Side-chain changes in a nanobody designed against UPF0235 protein IRI77_36870

The target was UPF0235 protein IRI77_36870 from Bryobacterales.

Target sequence: MDLDALRNSLKTDGRLALQIRVIPKSPKTQWAGELGDGSLKVKLAAVPEKGKANEELIRFLAGEFGVRRQQVEIVAGATNPHKQVRIIA

Starting nanobody, numbered sequentially: QVQLVESGGGLVQAGGSLRLSCAASGSISRIFDVGWYRQAPGKERELVAAITTTGGSPYYADSVKGRFTISRDNAKNTVYLQMNSLKPEDTAVYYCAALLLNQPGGYWGQGTQVTVSS

Co-folded model of the target and the binder:
Amino acid sequence: MDLDALRNSLKTDGRLALQIRVIPKSPKTQWAGELGDGSLKVKLAAVPEKGKANEELIRFLAGEFGVRRQQVEIVAGATNPHKQVRIIA
Amino acid sequence: QVQLVESGGGLVQAGGSLRLSCAASGSISRIFDVGWYRQAPGKERELVAAITTTGGSPYYADSVKGRFTISRDNAKNTVYLQMNSLKPEDTAVYYCAALLLNQPGGYWGQGTQVTVSS
Repeated sequence: MDLDALRNSLKTDGRLALQIRVIPKSPKTQWAGELGDGSLKVKLAAVPEKGKANEELIRFLAGEFGVRRQQVEIVAGATNPHKQVRIIA
Repeated sequence: QVQLVESGGGLVQAGGSLRLSCAASGSISRIFDVGWYRQAPGKERELVAAITTTGGSPYYADSVKGRFTISRDNAKNTVYLQMNSLKPEDTAVYYCAALLLNQPGGYWGQGTQVTVSS
């Protein structure tokens, strides 16, 4: 995973698009590598109830990319472990 | 490879309207999001509006909310920016740019000039 390249892209372009695979019920929220299709894996310290996992993902991505949570939107896959996320700086 | 071509710019009087078009070609199935940016002389480029290829809310900068509308025609692979109630401060070169998922950087058009006279 080249997170620094993604952070630089957000800085220069003001927006970023991510394909995320989430793994709920983890002891810590953290990056967990990537899949063969380029999706970024994230372990979530949250139960798989929708809303809870999504809130934790948004909180995590906001912190990782230095934005507010209102700037992070799950645009597809809200009830699916495969999520498409847009970040607006 | 994605190619973007903007059109619809021009000279218009304050209070008038223009519609910008951003036509996409090439490997367009991977486009996640198209945004409109503008850059006025001596200023930093700013994101004005953006729309995804699927769900989610369109984004608008505060300076254009209520006046600009972004929309998408999937059959034509074209994103539009309808600009109403134009003001002299909207004068800028307008660029469209496409994002792909999990790829740094995007694809940019060459820009179209919008000039709003008082």

All structures and binding changes were computed, and none was confirmed by measurement.

With arginine in place of Gly56 and tryptophan in place of Ser57 in CDR2, and serine in place of Asn102 in CDR3, predicted binding was far worse. The variant could not be docked reliably. In the parent sequence, Asn102 had hydrogen-bonded to the backbone of target Ala17, Gln19 and Gly38, a network that the shorter serine may have failed to span.

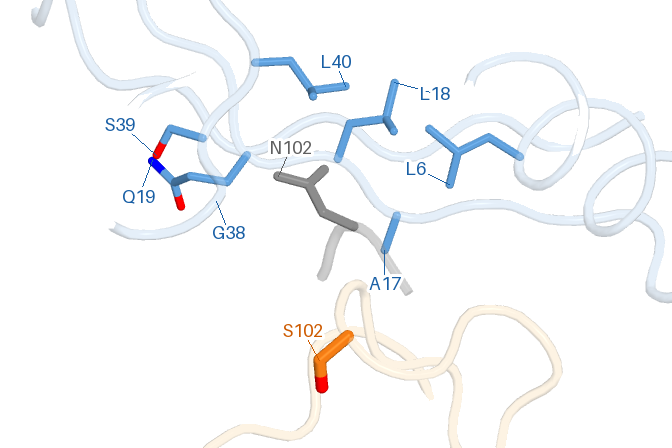
Serine in place of Asn102, overlaid on the parent pose near target Ala17, Gln19 and Gly38, with the old side chain gray, the new orange and target residues blue. Here and below, any dashes link polar atoms that lie close in one sampled model; only those that persist from model to model count as bonds in the text.

Tryptophan in place of Asp33 in CDR1, with isoleucine for Leu101 and leucine for Pro104 in CDR3, greatly diminished predicted affinity. No dependable pose emerged. Tryptophan could not supply the salt bridges of Asp33 to target Arg15 and Arg86, although the other changes also affected packing residues.

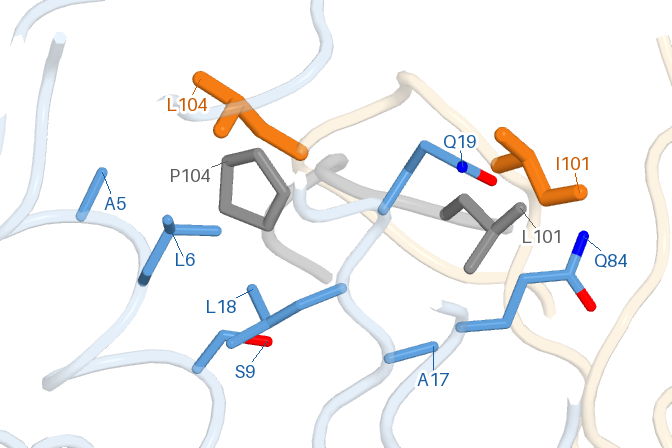
Leu104 and Ile101 overlaid on the parent pose near target Ala5, Leu6, Ala17 and Gln19.

The variant with arginine in place of Ser57, tryptophan in place of Tyr59 and serine in place of Gly106 had higher predicted affinity and became the parent sequence. Arg57 traded a backbone hydrogen bond to target Arg86 for a salt bridge with target Glu73, and Ser106 hydrogen-bonded to target Asp13, which glycine had only grazed. Trp59 rested on target Ile88 as tyrosine had, so the new polar contacts seemed the likelier explanation.

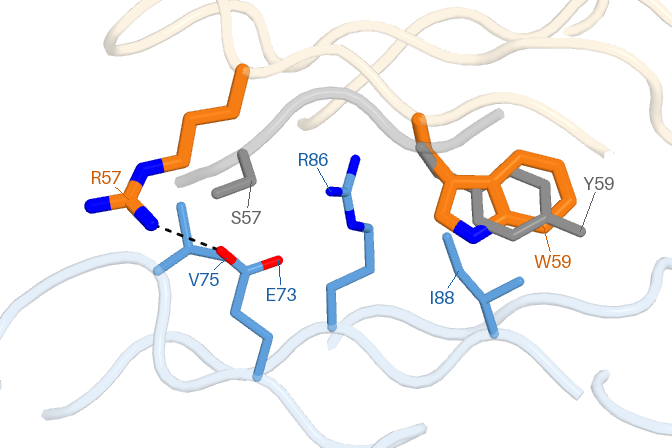
Arg57 and Trp59 with target Glu73, Val75, Arg86 and Ile88.

Given valine in place of Thr52 and asparagine in place of Gly55, the next variant was expected to surpass its parent, and both CDR2 changes were kept. Val52 packed against target Val75, a nonpolar match where threonine had made little contact, while Asn55 added a hydrogen bond to that residue's backbone. These gains apparently outweighed the loss of packing between binder Phe32 and target Arg86.

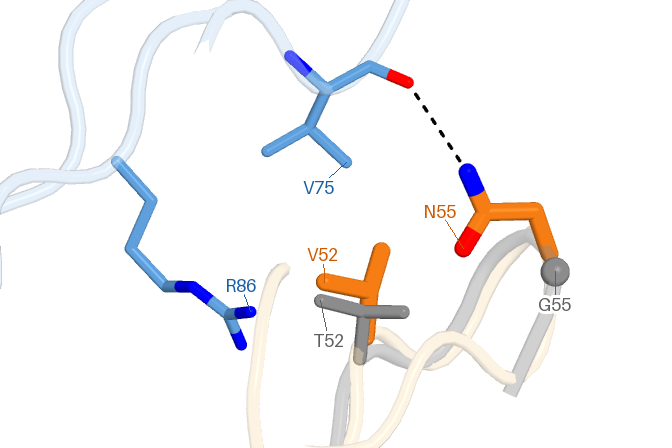
Val52 and Asn55 with target Val75 and Arg86.

With glutamate in place of both Trp59 and Leu101, and glutamine in place of Ala97, predicted binding fell sharply. No pose was trustworthy. Trp59 had covered target Ile88, and Leu101 had lain across target Ala17, Leu18, Gln19 and Gln84, so burying charges at these sites was probably costly.

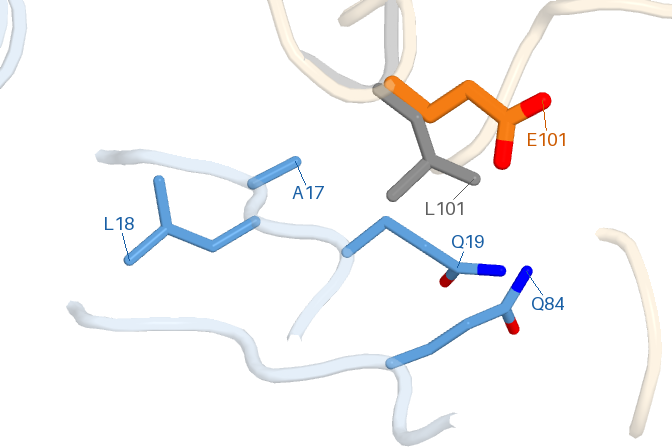
Glutamate in place of Leu101, with target Ala17, Leu18, Gln19 and Gln84.

Under tyrosine in place of Trp59, threonine in place of Leu99 and arginine in place of Leu100, modelled binding was better, and this became the parent sequence. The contacts did not explain the gain. Tyr59 still packed on target Ile88, Thr99 gave up leucine's packing along target Arg15, Leu16 and Ala17, and Arg100 remained peripheral. Binder Arg57 also lost its packing on target Glu73.

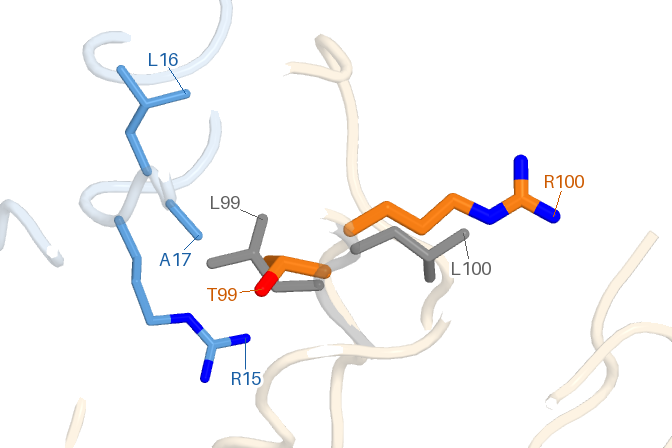
Thr99 and Arg100 with target Arg15, Leu16 and Ala17.

Serine in place of Gly35, phenylalanine in place of Tyr59 and glycine in place of Pro104 left predicted affinity much diminished. Phe59 stayed on target Ile88, and Ser35 gained a hydrogen bond to target Arg15, but binder Ala97 lost its own. Gly104 only brushed the target helix where proline had packed on Ala5, and may also have loosened CDR3.

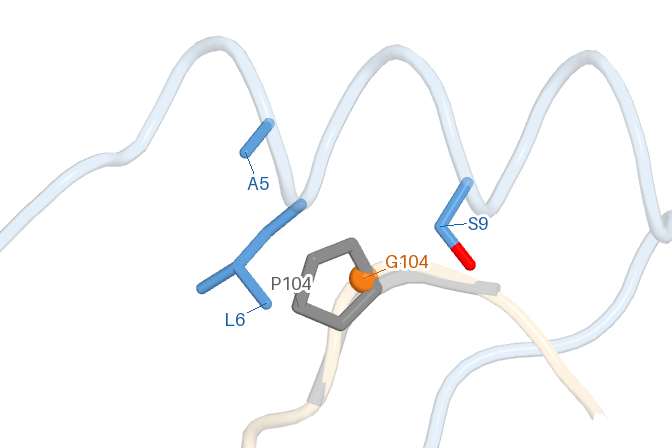
Glycine in place of Pro104, with target Ala5, Leu6 and Ser9.

The variant with leucine in place of Phe32, tyrosine in place of Leu101 and glutamate in place of Pro104 had far lower predicted affinity. Leu32 no longer reached target Val75, Tyr101 lost target Gln84, and binder Tyr37 lost a hydrogen bond to target Arg15. A new hydrogen bond from Glu104 to target Asn8 apparently did not compensate.

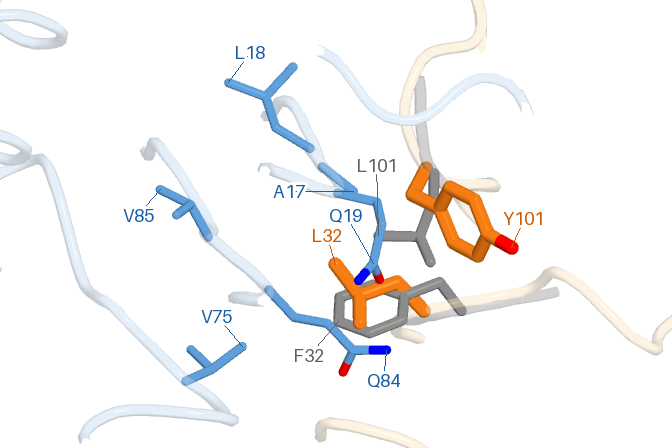
Tyr101 and Leu32 with target Ala17, Gln19, Val75 and Gln84.

Given asparagine in place of Arg100, aspartate in place of Asn102 and leucine in place of Pro104, the variant was expected to fall well short of its parent. Its placement was uncertain. Aspartate resembles asparagine in shape but lacks the amide that donates hydrogen bonds, which may have mattered against the target backbone.

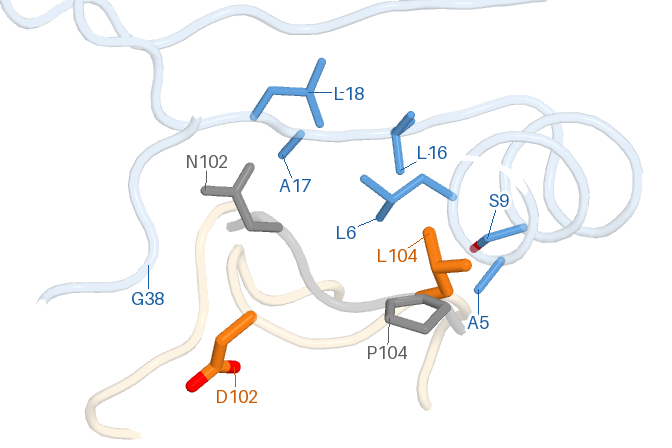
Asp102 and Leu104 overlaid on the parent pose near target Ala5, Leu6, Ala17 and Gly38.

With valine in place of both Ile28 and Gln103, and glutamate in place of Asp33, predicted binding went up, and all three changes were carried forward. The longer Glu33 kept the salt bridges to target Arg15 and Arg86 and added packing on Arg86, a plausible source of the gain, as neither valine made much contact. Binder Arg57 also gained a backbone hydrogen bond to target Arg86, and Pro104 settled against target Leu6.

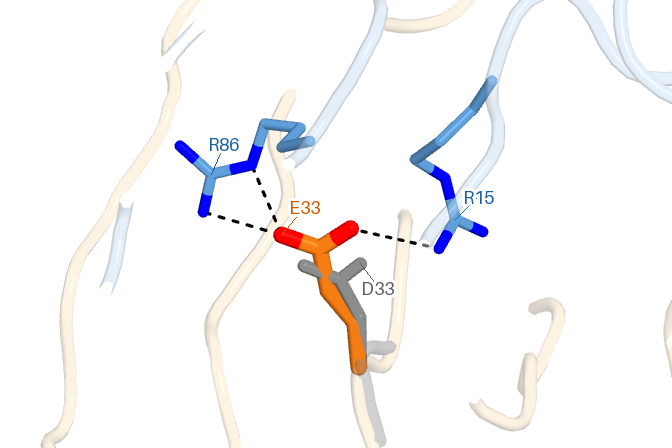
Glutamate in place of Asp33, with target Arg15 and Arg86.

Under methionine in place of Gly35, glycine in place of Ala50 and histidine in place of Asn102, modelled binding was much worse. No convincing complex was obtained. Methionine may have crowded target Arg15, which glycine had just skirted, and the histidine ring may have disrupted the backbone bonding of Asn102.

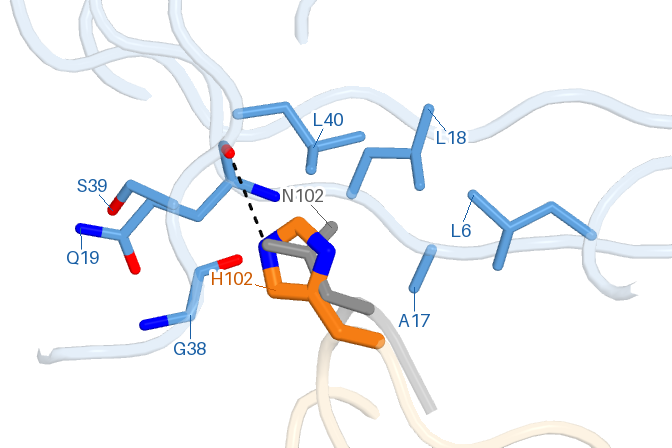
Histidine in place of Asn102, with target Ala17, Gln19, Gly38 and Leu40.

Tyrosine in place of Phe32, serine in place of Glu33 and lysine in place of Arg57 markedly reduced predicted affinity. Ser33 hydrogen-bonded to target Arg15 but forfeited the salt bridges, a likely cost. Tyr32 gained a hydrogen bond to target Gln84, yet both it and Val52 lost their packing on target Val75. Lys57 kept the salt bridge to target Glu73 without the backbone bond to Arg86.

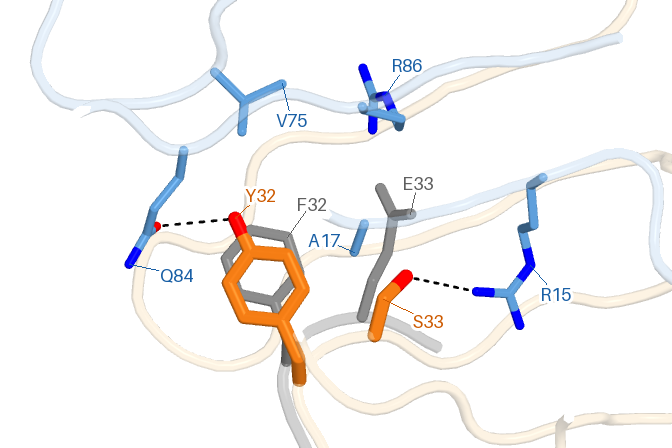
Tyr32 and Ser33 with target Arg15, Val75, Gln84 and Arg86.

For tyrosine in place of Arg57 and valine in place of Asn102, computed affinity was far lower than the parent's. Tyr57 offered target Glu73 a neutral hydrogen bond instead of a salt bridge. Val102 merely packed on target Gly38, with none of asparagine's hydrogen bonds, so either change could have been responsible.

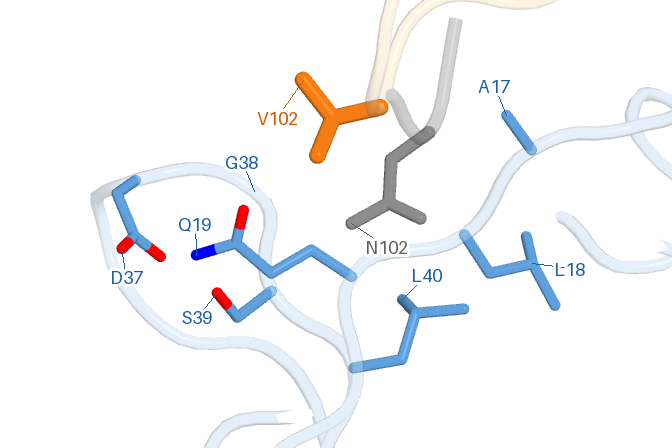
Valine in place of Asn102, with target Ala17, Gln19, Gly38 and Leu40.

Given tyrosine in place of Arg57, asparagine in place of Pro58 and arginine in place of Gly105, the variant was expected to trail its parent by a wide margin. The salt bridge to target Glu73 again disappeared, while Asn58 stayed peripheral. Arg105 lost glycine's backbone hydrogen bond to target Ser9, and binder Pro104 took up that bond but left target Leu6, suggesting a shifted loop.

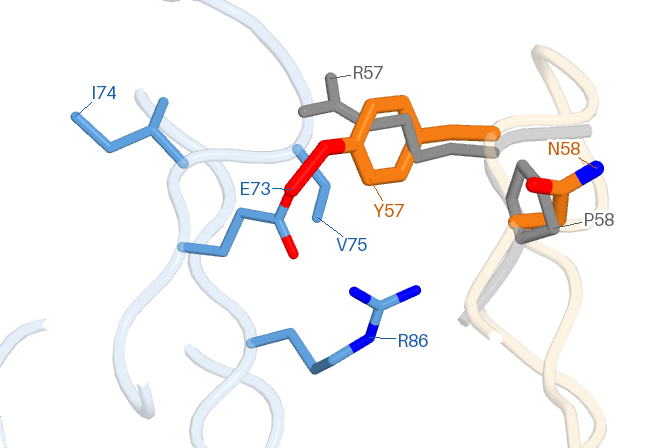
Tyr57 and Asn58 with target Glu73, Val75 and Arg86.

With valine in place of both Glu33 and Asn102, and leucine in place of Asn55, predicted binding dropped steeply. No reliable pose remained. These nonpolar side chains could presumably replace neither the salt bridges to target Arg15 and Arg86 nor the hydrogen bonds to the backbone of target Val75, Gln19 and Gly38.

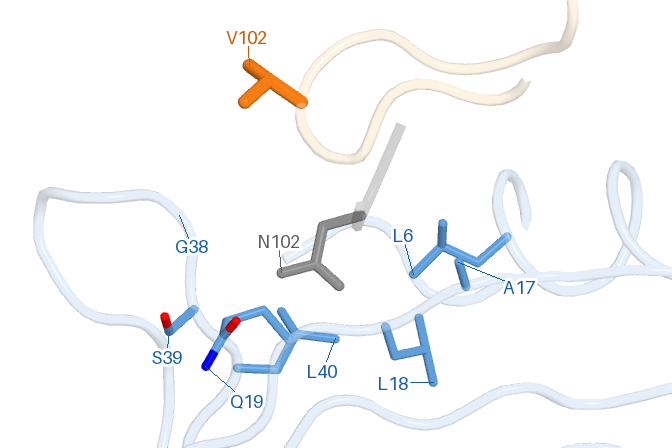
Valine in place of Asn102, overlaid on the parent pose near target Ala17, Gln19 and Gly38.

Under threonine in place of Pro58 and leucine in place of Thr99, modelled binding was worse. Leu99 regained its original packing but removed a hydrogen bond that Thr99 had by then formed with target Arg15. Thr58 made no stable contact, and neighbouring Arg57 lost its hold on target Val75 and Arg86, perhaps because proline had braced CDR2. Binder Tyr59 gained contact with target Glu73, while Leu47 left target Ile88.

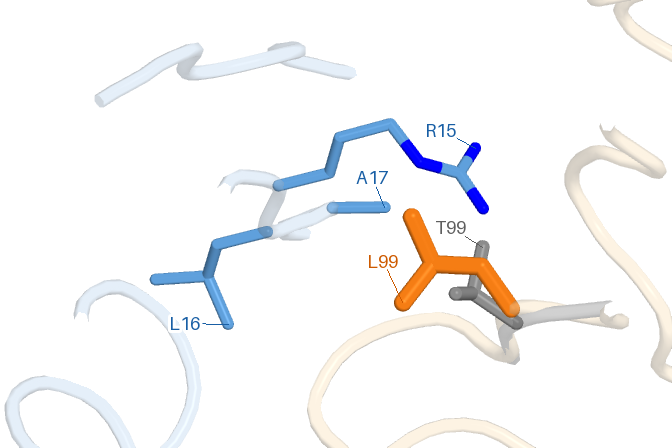
Leucine in place of Thr99, with target Arg15, Leu16 and Ala17.

Arginine in place of Gly35, isoleucine in place of Leu101 and lysine in place of Ser106 severely diminished predicted affinity. The binding mode was unresolved. Arg35 would have put bulk and like charge beside target Arg15, while the other changes disturbed residues that had packed near target Ala17 and hydrogen-bonded to target Asp13.

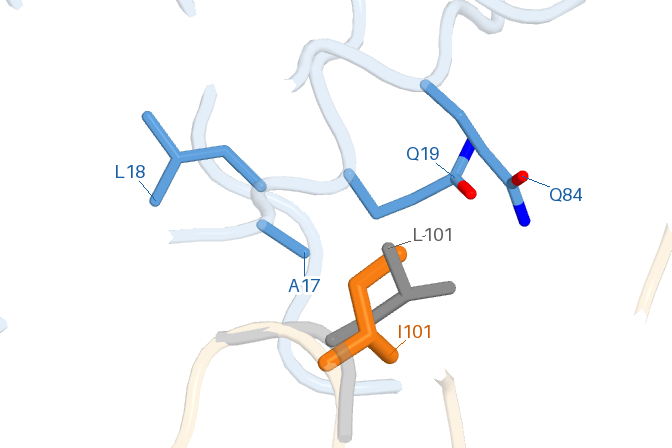
Isoleucine in place of Leu101, with target Ala17, Leu18, Gln19 and Gln84.

The variant with aspartate in place of Pro58 and valine in place of Leu101 had much lower predicted affinity. Asp58 gained a backbone hydrogen bond to target Arg86, but the shorter Val101 no longer reached target Gln84. Lost packing and a more flexible CDR2 were both possible causes.

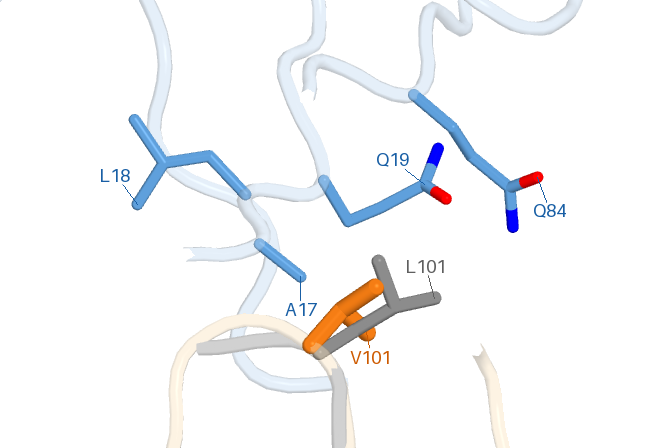
Valine in place of Leu101, with target Ala17, Leu18, Gln19 and Gln84.

Given tyrosine in place of Ala97 and phenylalanine in place of Leu101, the variant was expected to fall far short of its parent. Phe101 kept leucine's partners, and Tyr97 packed on and hydrogen-bonded to target Arg15. The added bulk seemed to displace other binder residues, however, as Tyr37 lost its bond to the backbone of target Asp13, Leu47 left target Ile88, and Phe32 moved from target Gln84 to Arg86.

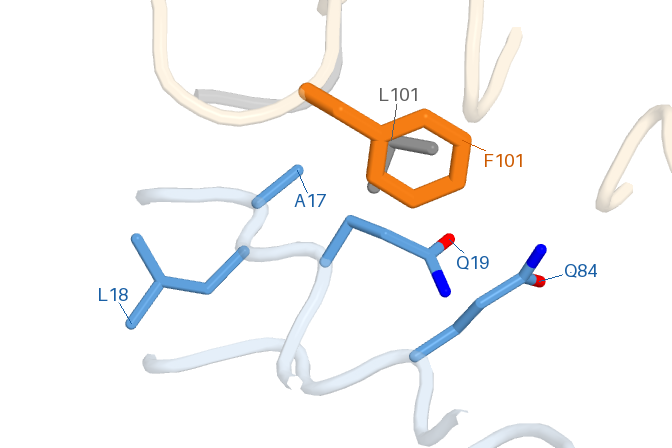
Phenylalanine in place of Leu101, with target Ala17, Leu18, Gln19 and Gln84.

The best design carried Val28, Glu33, Val52, Asn55, Arg57, Thr99, Arg100, Val103 and Ser106. It had a confidently modelled interface and was predicted to bind far better than the starting nanobody.

Final sequence: QVQLVESGGGLVQAGGSLRLSCAASGSVSRIFEVGWYRQAPGKERELVAAIVTTNGRPYYADSVKGRFTISRDNAKNTVYLQMNSLKPEDTAVYYCAATRLNVPGSYWGQGTQVTVSS

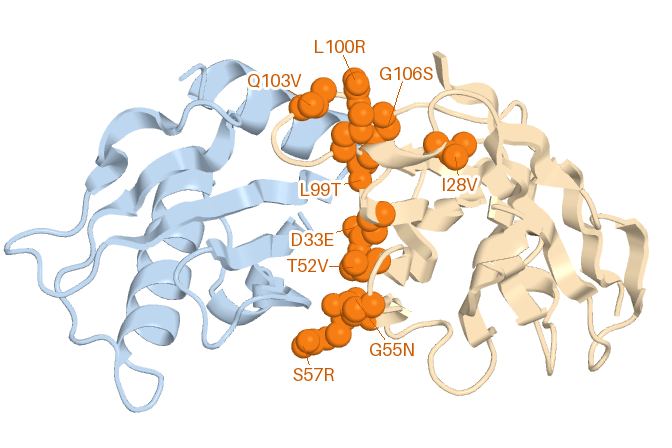
The final complex, with the target pale blue, the binder pale orange and side chains that differ from the start as orange spheres.

Because changes always came in groups, the preferences at single positions were inferences. The predictions favored charge complementarity, with an acid at binder position 33 for target Arg15 and Arg86, and arginine at 57 for target Glu73. They favored nonpolar packing from Phe32 and Val52 on target Val75, and from Leu47 and an aromatic residue at 59 on target Ile88. Compact polar side chains suited positions 55, 99 and 106, facing the backbone of target Val75, Arg15 and Asp13, respectively, while framework Tyr37 bonded to the last two. In CDR3, the predictions favored keeping Leu101 and Asn102 along the target strand from Ala17 to Gln19, and Pro104 and Gly105 against the target helix, since every variant that replaced one fared far worse. They also argued against enlarging Gly35 or Ala97 beside target Arg15, removing the charge at 33 or 57, and replacing Pro58.